Interviewer: The target is a bacterial OsmC family protein, with this sequence: HGLLTISSDPEQGYRPVELFVSSLAGCSGTLLKNLLHKKRITYSSLSLEVHITRDKTRANRITSLDFESYVDGSMTEKQRLSLATLVIENCGMIQSVIDTIAITFTIHSTHER

The starting minibinder is: SSKEKALLLLAKFAAAAIVQQLAENGDKDYEMSFTFSEDGNSITLTIEAKNGDFKITVTIRIDDDGDMSIKMDIEQN

A model of the two together, with the target as the first chain:
Amino acid sequence: HGLLTISSDPEQGYRPVELFVSSLAGCSGTLLKNLLHKKRITYSSLSLEVHITRDKTRANRITSLDFESYVDGSMTEKQRLSLATLVIENCGMIQSVIDTIAITFTIHSTHER
Amino acid sequence: SSKEKALLLLAKFAAAAIVQQLAENGDKDYEMSFTFSEDGNSITLTIEAKNGDFKITVTIRIDDDGDMSIKMDIEQN
């Protein structure tokens, strides 16, 4: 086993914010996969990108995380909005920071009904 | 290298979150692997169901300026 090195200098290790964002992406993307399955929405592929906004005047804190998901499947606007809300409401990591970081989750589909 | 160690730990954090969500959905039988790009600036985490039902790929890149990007792709069969 080894020691975890955390540093603001990328030469010395990784920054805590990157670990945080990596965990959120894994959690929320896989949750969306599970929700699509539970709702029996057919899709062939799903991608997720996370865009980070930081405030250099306030210790480089994260001010927003904007999740963009692209689903190769057929969904109505109501389905996309409902799924996005469910991801935000049911991802514990998102809920832990929802009051301090502006979070959006947007789902795009290749075929609208 | 230092960047490779950082990429691996970032991918492991993503992997832990994915594994937890898969377990909550009852998905148990998958294989996991990590692959570094040839330029050393990215890592790919691959989680693939043994029955072929899904494949999850997470690509994490740290560019020469130290900026991170992450993209997750899921294929569903």

Designer: Every structure and outcome here is predicted, and none comes from a measurement.

Interviewer: The first trial changes the binder's isoleucine 18 to histidine, in helix 1, and glutamine 76 to aspartate, in strand 4. What happens?

Designer: The pair is computed to be unfavorable. Neither the starting design nor this variant settles into a reliable position on the target, so contacts cannot explain the difference. The starting design remains the current lead.

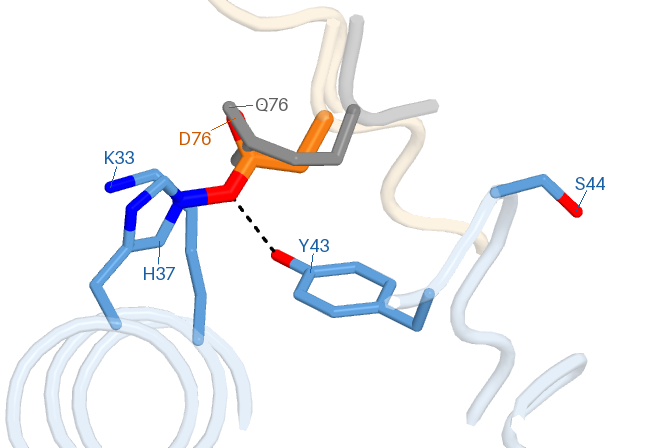
Glutamine 76 to aspartate near target Lys33, His37, Tyr43 and Ser44, with the old side chain gray, the new one orange and the target's residues blue. These views use one predicted model apiece and draw its polar contacts as dashes; the description keeps to bonds found in a majority of the models.

Interviewer: What about methionine 68 to phenylalanine, in strand 4?

Designer: That is predicted to be helpful, and it gives us a new current lead. The binder now has a well-defined placement, with Phe68 against the target's Glu18, Val21 and Ile52. A rigid aromatic ring probably fills this largely nonpolar patch better than flexible methionine does.

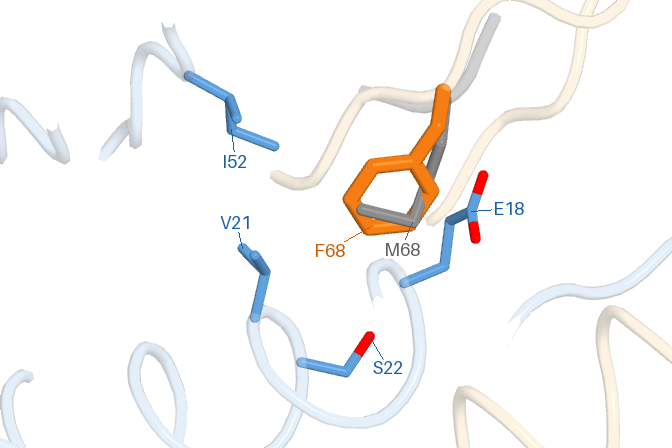
Methionine 68 to phenylalanine, with target Glu18, Val21, Ser22 and Ile52.

Interviewer: And aspartate 27 to tyrosine, in a loop, with glycine 66 to phenylalanine, in strand 4?

Designer: Together they are computed to be strongly unfavorable, and the binder's placement becomes uncertain again. In the current lead, Asp27 forms a salt bridge with target Lys33, and the backbone of Gly66 hydrogen-bonds to target Arg15. Tyrosine removes the charge, while phenylalanine adds bulk where there was no side chain. Either could be responsible.

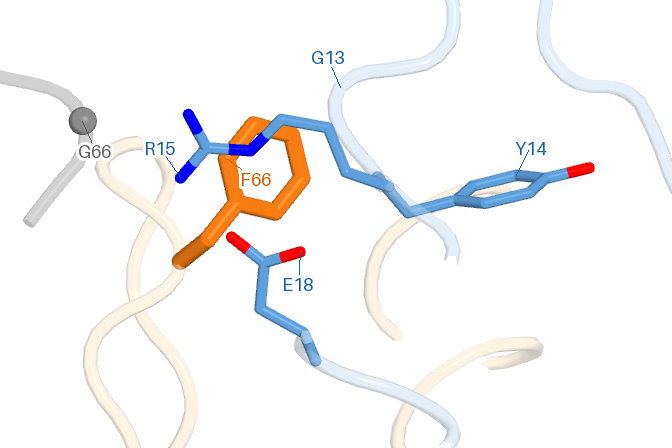
Glycine 66 to phenylalanine, with the variant laid onto the earlier pose beside target Gly13, Tyr14, Arg15 and Glu18.

Interviewer: How does the binder take leucine 22 to alanine, in helix 1, plus isoleucine 62 to valine, in strand 3?

Designer: This is predicted to be very harmful, again leaving no dependable binding position. Leu22 rests on target Thr30, which alanine may be too short to reach. Ile62 has no consistent target contact at this stage, but trimming it could loosen the binder's own fold. Both stay as they were.

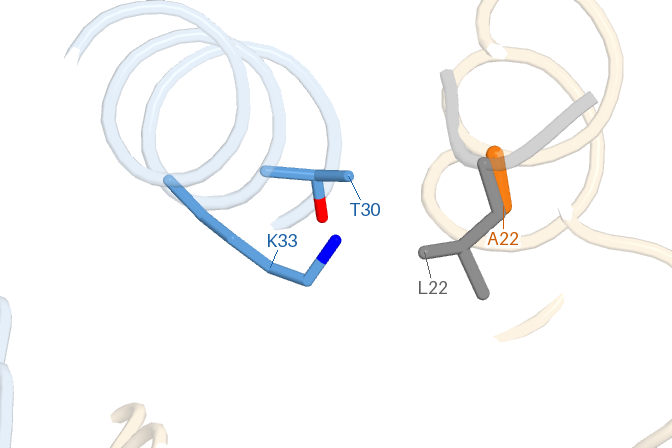
Leucine 22 to alanine, with target Thr30 and Lys33.

Interviewer: Suppose strand 4 gets lysine 71 to phenylalanine and aspartate 73 to leucine.

Designer: The combination is computed to be favorable and becomes the current lead. Lys71 lay against target Glu49, whereas Phe71 covers both Glu49 and Ser47. Asp73 only grazed target Leu46 and Ser47, but Leu73 sits firmly on Ser47. The binder's Met72 also gains contact with target Leu48. The two nonpolar side chains may seat this strand more snugly along the target's strand, though their contributions cannot be separated.

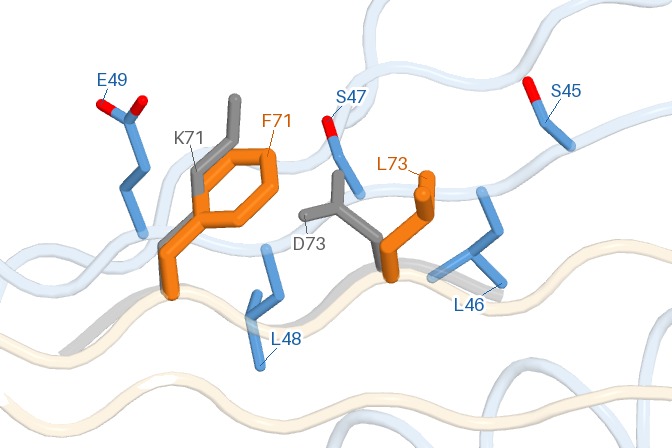
Lysine 71 to phenylalanine and aspartate 73 to leucine, along target Ser45 through Glu49.

Interviewer: In helix 1, what comes of leucine 9 to methionine with asparagine 25 to phenylalanine?

Designer: They are predicted to be harmless, with no real gain, so the current lead stands. Leu9 touches the target's Leu4, Tyr14 and Leu19, and methionine keeps only Leu19. Phe25 retains the contact Asn25 had with target Asn34 and adds His37. A loss at one end of the helix may offset a gain at the other.

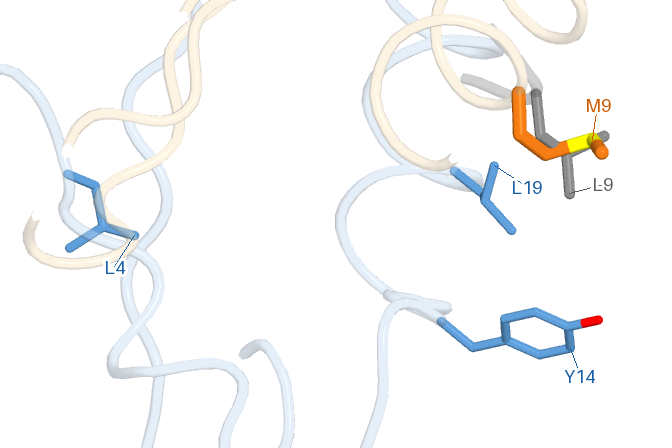
Leucine 9 to methionine, with target Leu4, Tyr14 and Leu19.

Interviewer: And leucine 10 to isoleucine with glutamine 21 to arginine, in the same helix?

Designer: The result is computed to be neutral, and neither is adopted. Like leucine, Ile10 lies against target Glu18 and Leu19, and it adds a hydrogen bond with Ser22 involving backbone. Arg21 preserves glutamine's contacts with target Cys27, Thr30, Leu31 and Asn34, while its long side chain hydrogen-bonds to the backbone of Cys27 and Asn90. Those extra bonds bring no evident benefit.

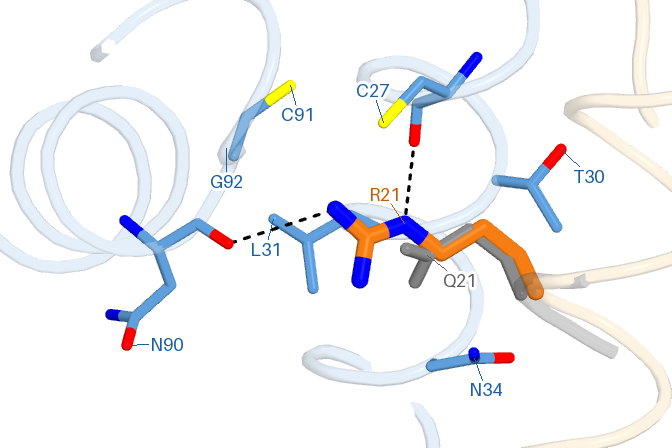
Glutamine 21 to arginine, with target Cys27, Thr30, Leu31, Asn34 and Asn90.

Interviewer: What if we change leucine 9 to valine and phenylalanine 68 back to methionine?

Designer: That is predicted to be harmful, so the current lead holds. The shorter Val9 loses target Leu4 and Tyr14 and only brushes Leu19. Met68 keeps target Glu18 and Val21 but misses Ile52. This fits the earlier advantage of phenylalanine at 68, although valine may contribute too.

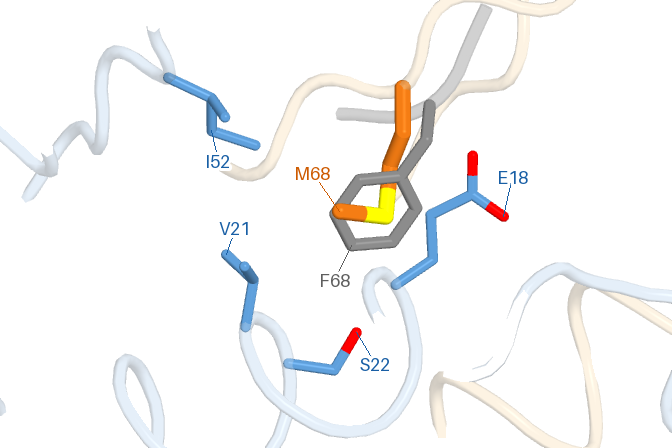
Phenylalanine 68 to methionine, with target Glu18, Val21, Ser22 and Ile52.

Interviewer: How do isoleucine 70 to methionine and glutamate 75 to glutamine fare, both in strand 4?

Designer: They are computed to be unfavorable and are dropped. Position 70 meets target Ser22 and Ala25 with either side chain, and position 75 stays at the fringe of Ser44 and Ser45. The binder's Met72, however, loses target Thr30. Perhaps the strand sits less well without branched isoleucine, but the contacts offer little explanation.

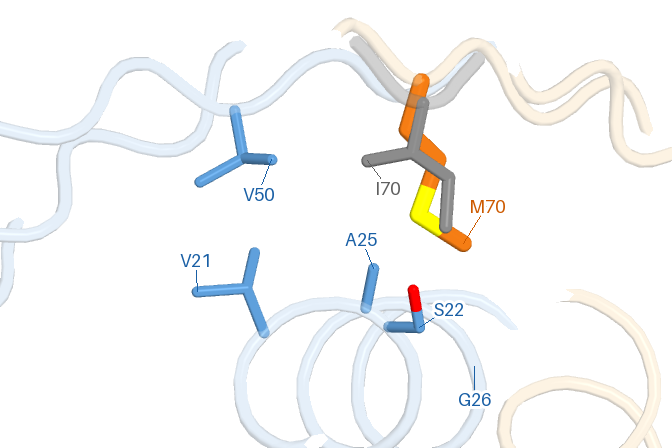
Isoleucine 70 to methionine, with target Val21, Ser22, Ala25 and Gly26.

Interviewer: What does leucine 10 to threonine do alone?

Designer: It is predicted to be harmful, and leucine stays. Thr10 keeps target Leu19 but loses Glu18. It gains the same Ser22 hydrogen bond that isoleucine made, and the binder's Ile70 picks up target Val21, yet these do not compensate. Position 10 seems to need a larger nonpolar side chain.

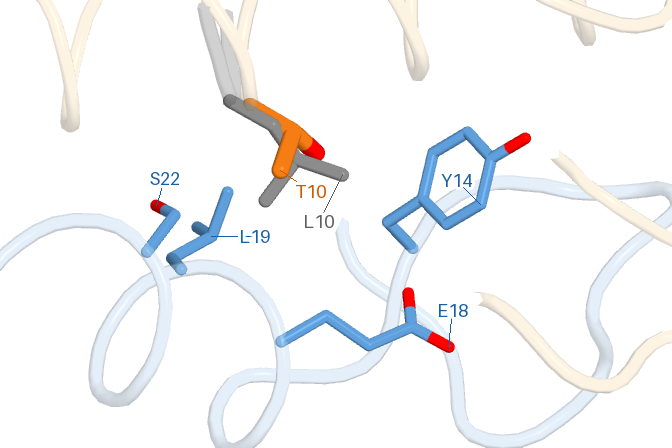
Leucine 10 to threonine, with target Tyr14, Glu18, Leu19 and Ser22.

Interviewer: Take glutamate 24 to alanine, in helix 1, with methionine 32 to glutamate, in strand 1.

Designer: This pair is computed to be favorable and joins the current lead. Neither position has a lasting target contact before or after, so the interface does not explain it. Alanine suits helices and glutamate suits exposed surfaces, so the benefit might lie in the binder's own fold.

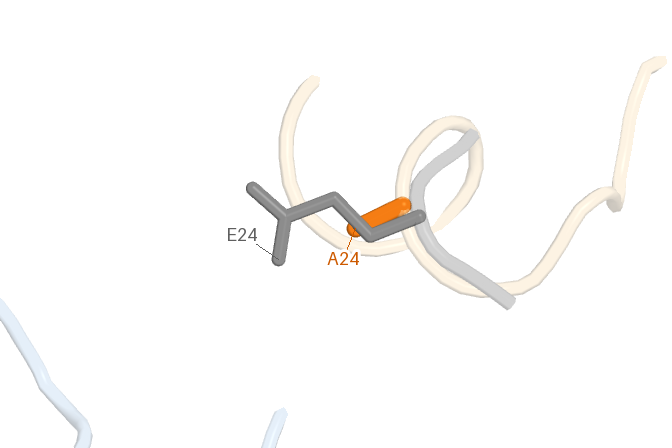
Glutamate 24 to alanine, with no target residue close enough to be drawn.

Interviewer: What about phenylalanine 68 to lysine and methionine 72 to leucine?

Designer: These are predicted to be severely harmful and are not kept. Lys68 forms a salt bridge with target Glu18 and a hydrogen bond to the backbone of Gly13, but abandons Val21 and Ile52. Leu72 keeps target Gly29 and Leu48, including the backbone pairing with Leu48, while losing Thr30. The new polar bonds probably cannot replace the lost packing, though both changes may share the cost.

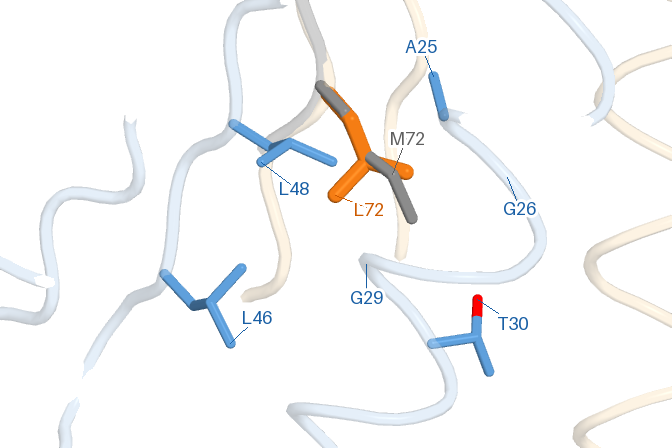
Methionine 72 to leucine, with target Gly26, Gly29, Thr30 and Leu48.

Interviewer: And lysine 3 to arginine, in helix 1, with aspartate 27 to arginine?

Designer: The outcome is computed to be unfavorable, leaving the current lead in place. Position 3 stays clear of the target either way. Arg27 loses the salt bridge to target Lys33 and puts a positive charge near another, which makes it the likelier cause. A new contact between binder Phe13 and target Leu4 does not make up the loss.

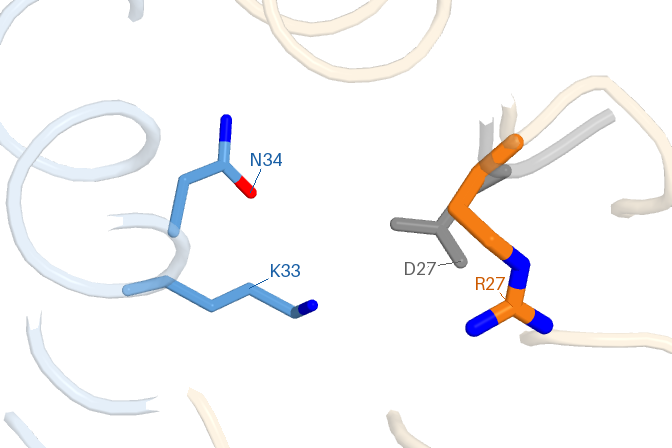
Aspartate 27 to arginine, with target Lys33 and Asn34.

Interviewer: In strand 3, how does phenylalanine 54 to methionine turn out?

Designer: The change is predicted to be harmful, so phenylalanine remains. Both side chains lie against target Lys33, but a flat ring may support lysine's hydrocarbon stem better. Elsewhere, binder Asn25 gains a hydrogen bond to target Asn34, and Gln76 shifts its bond from the side chain of target Tyr43 to the backbone. None of this clearly explains the result.

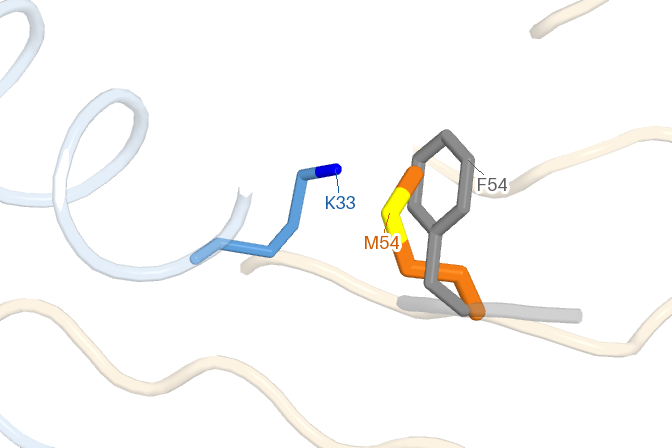
Phenylalanine 54 to methionine, with target Lys33.

Interviewer: And asparagine 25 to aspartate?

Designer: That is computed to be unfavorable and is set aside. Asp25 still touches target Asn34, but the binder's Gln21 loses target Cys27. The two side chains are nearly the same shape, so the added charge may be what unsettles this end of the helix.

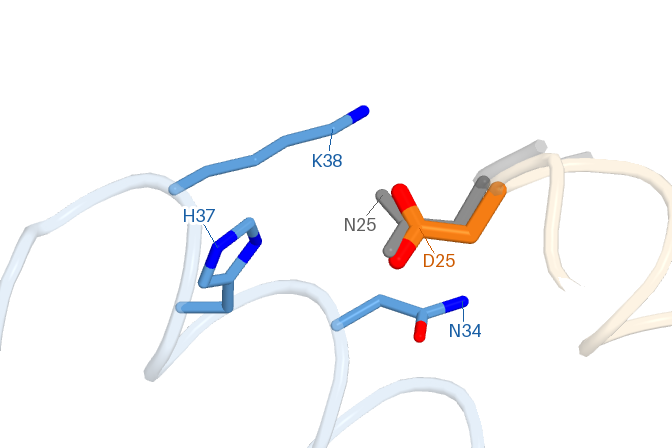
Asparagine 25 to aspartate, with target Asn34, His37 and Lys38.

Interviewer: What happens with leucine 10 to methionine and phenylalanine 13 to tryptophan, both in helix 1?

Designer: They are predicted to be helpful, and both enter the current lead. Met10 keeps target Glu18 and Leu19 and extends to Arg15. Phe13 touched only target Leu19, whereas Trp13 spreads over Leu19, Phe20 and Ser23. Greater coverage of the target's helix is a plausible reason, though neither change can be credited alone.

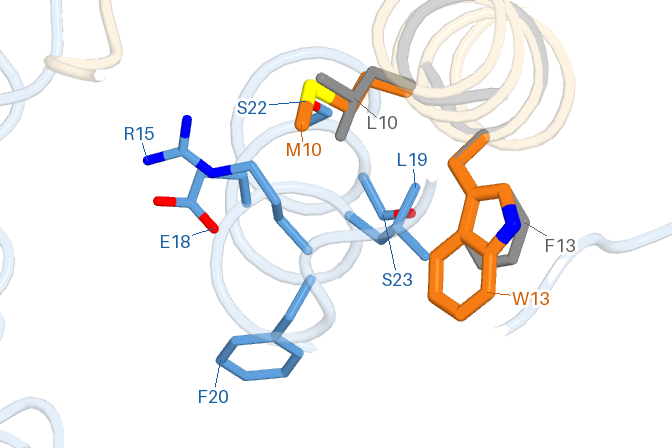
Leucine 10 to methionine and phenylalanine 13 to tryptophan, with target Arg15, Glu18, Leu19, Phe20 and Ser23.

Interviewer: How about leucine 22 to glutamate?

Designer: It is computed to be highly unfavorable, and leucine is retained. Glu22 trades packing on target Thr30 for a salt bridge with Lys33, and the whole binder shifts. Some new contacts form, but binder Trp13 loses target Phe20, and Ala17 loses Ser23 and Gly26. Leucine appears to hold the helix in position, which also fits the trial with alanine here.

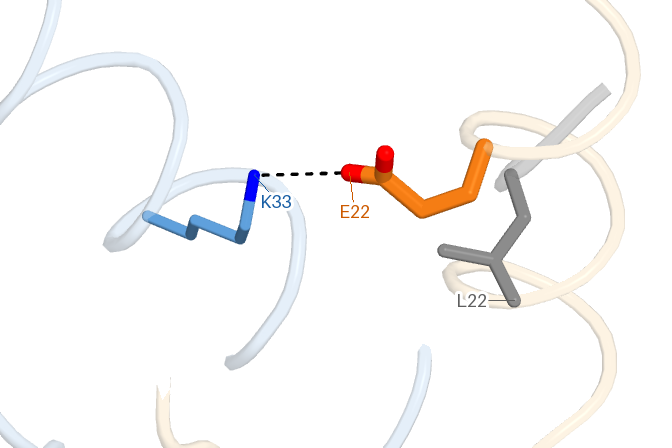
Leucine 22 to glutamate beside target Lys33, with the old binder laid onto the new pose.

Interviewer: And glutamine 21 to isoleucine with asparagine 25 to tryptophan?

Designer: The pair is predicted to be harmful and is not carried forward. Ile21 keeps target Cys27 and Thr30 but loses Leu31 and the hydrogen bond with Asn34. Trp25 touches Asn34 and reaches Lys38, while binder Met72 loses Thr30. Since an earlier pair tolerated a ring at 25, the shorter side chain at 21 is a reasonable suspect.

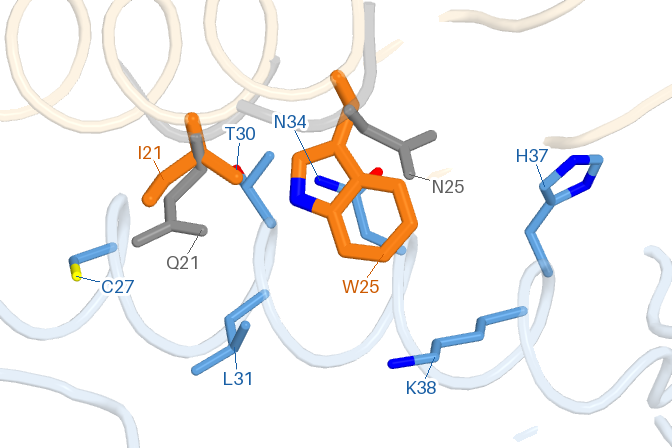
Glutamine 21 to isoleucine and asparagine 25 to tryptophan, with target Cys27, Thr30, Leu31, Asn34 and Lys38.

Interviewer: Which design comes out best overall?

Designer: The one carrying Met10, Trp13, Ala24, Glu32, Phe68, Phe71 and Leu73. It is predicted to be far better than the start, with a well-defined interface. Its sequence is: SSKEKALLLMAKWAAAAIVQQLAANGDKDYEESFTFSEDGNSITLTIEAKNGDFKITVTIRIDDDGDFSIFMLIEQN

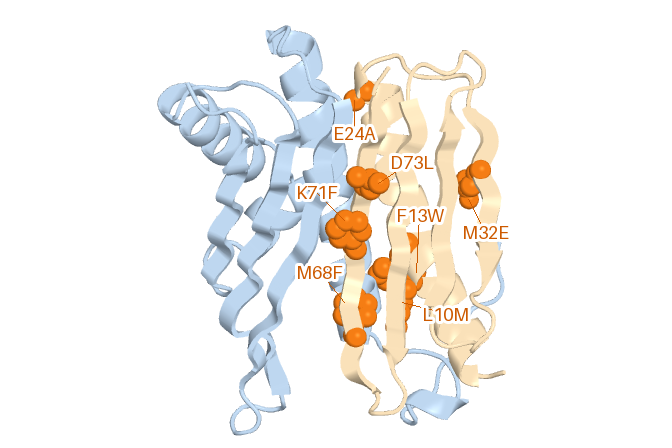
The final complex, with the target pale blue, the binder pale orange and the side chains that differ from the start as orange spheres.

Interviewer: So what does this target want from a binder?

Designer: The predictions favor broad packing by helix 1 and strand 4. On the binder's helix, that means sizable nonpolar side chains at 9, 10 and 13 around target Leu19, a long polar one at 21, and leucine at 22 against target Thr30.

On the strand, they favor phenylalanine at 68 against target Val21 and Ile52, and nonpolar residues at 70 through 73. The backbones of binder Met72, Ile74 and Gln76 pair with target Leu48, Leu46 and Ser44. Target Lys33 appears best served by the binder's acidic Asp27 and aromatic Phe54.

They argue against a negative charge at binder positions 22 or 25, a small polar residue at 10 and, less certainly, bulk at 66. Above all, they disfavor giving up nonpolar packing to gain a salt bridge or hydrogen bond.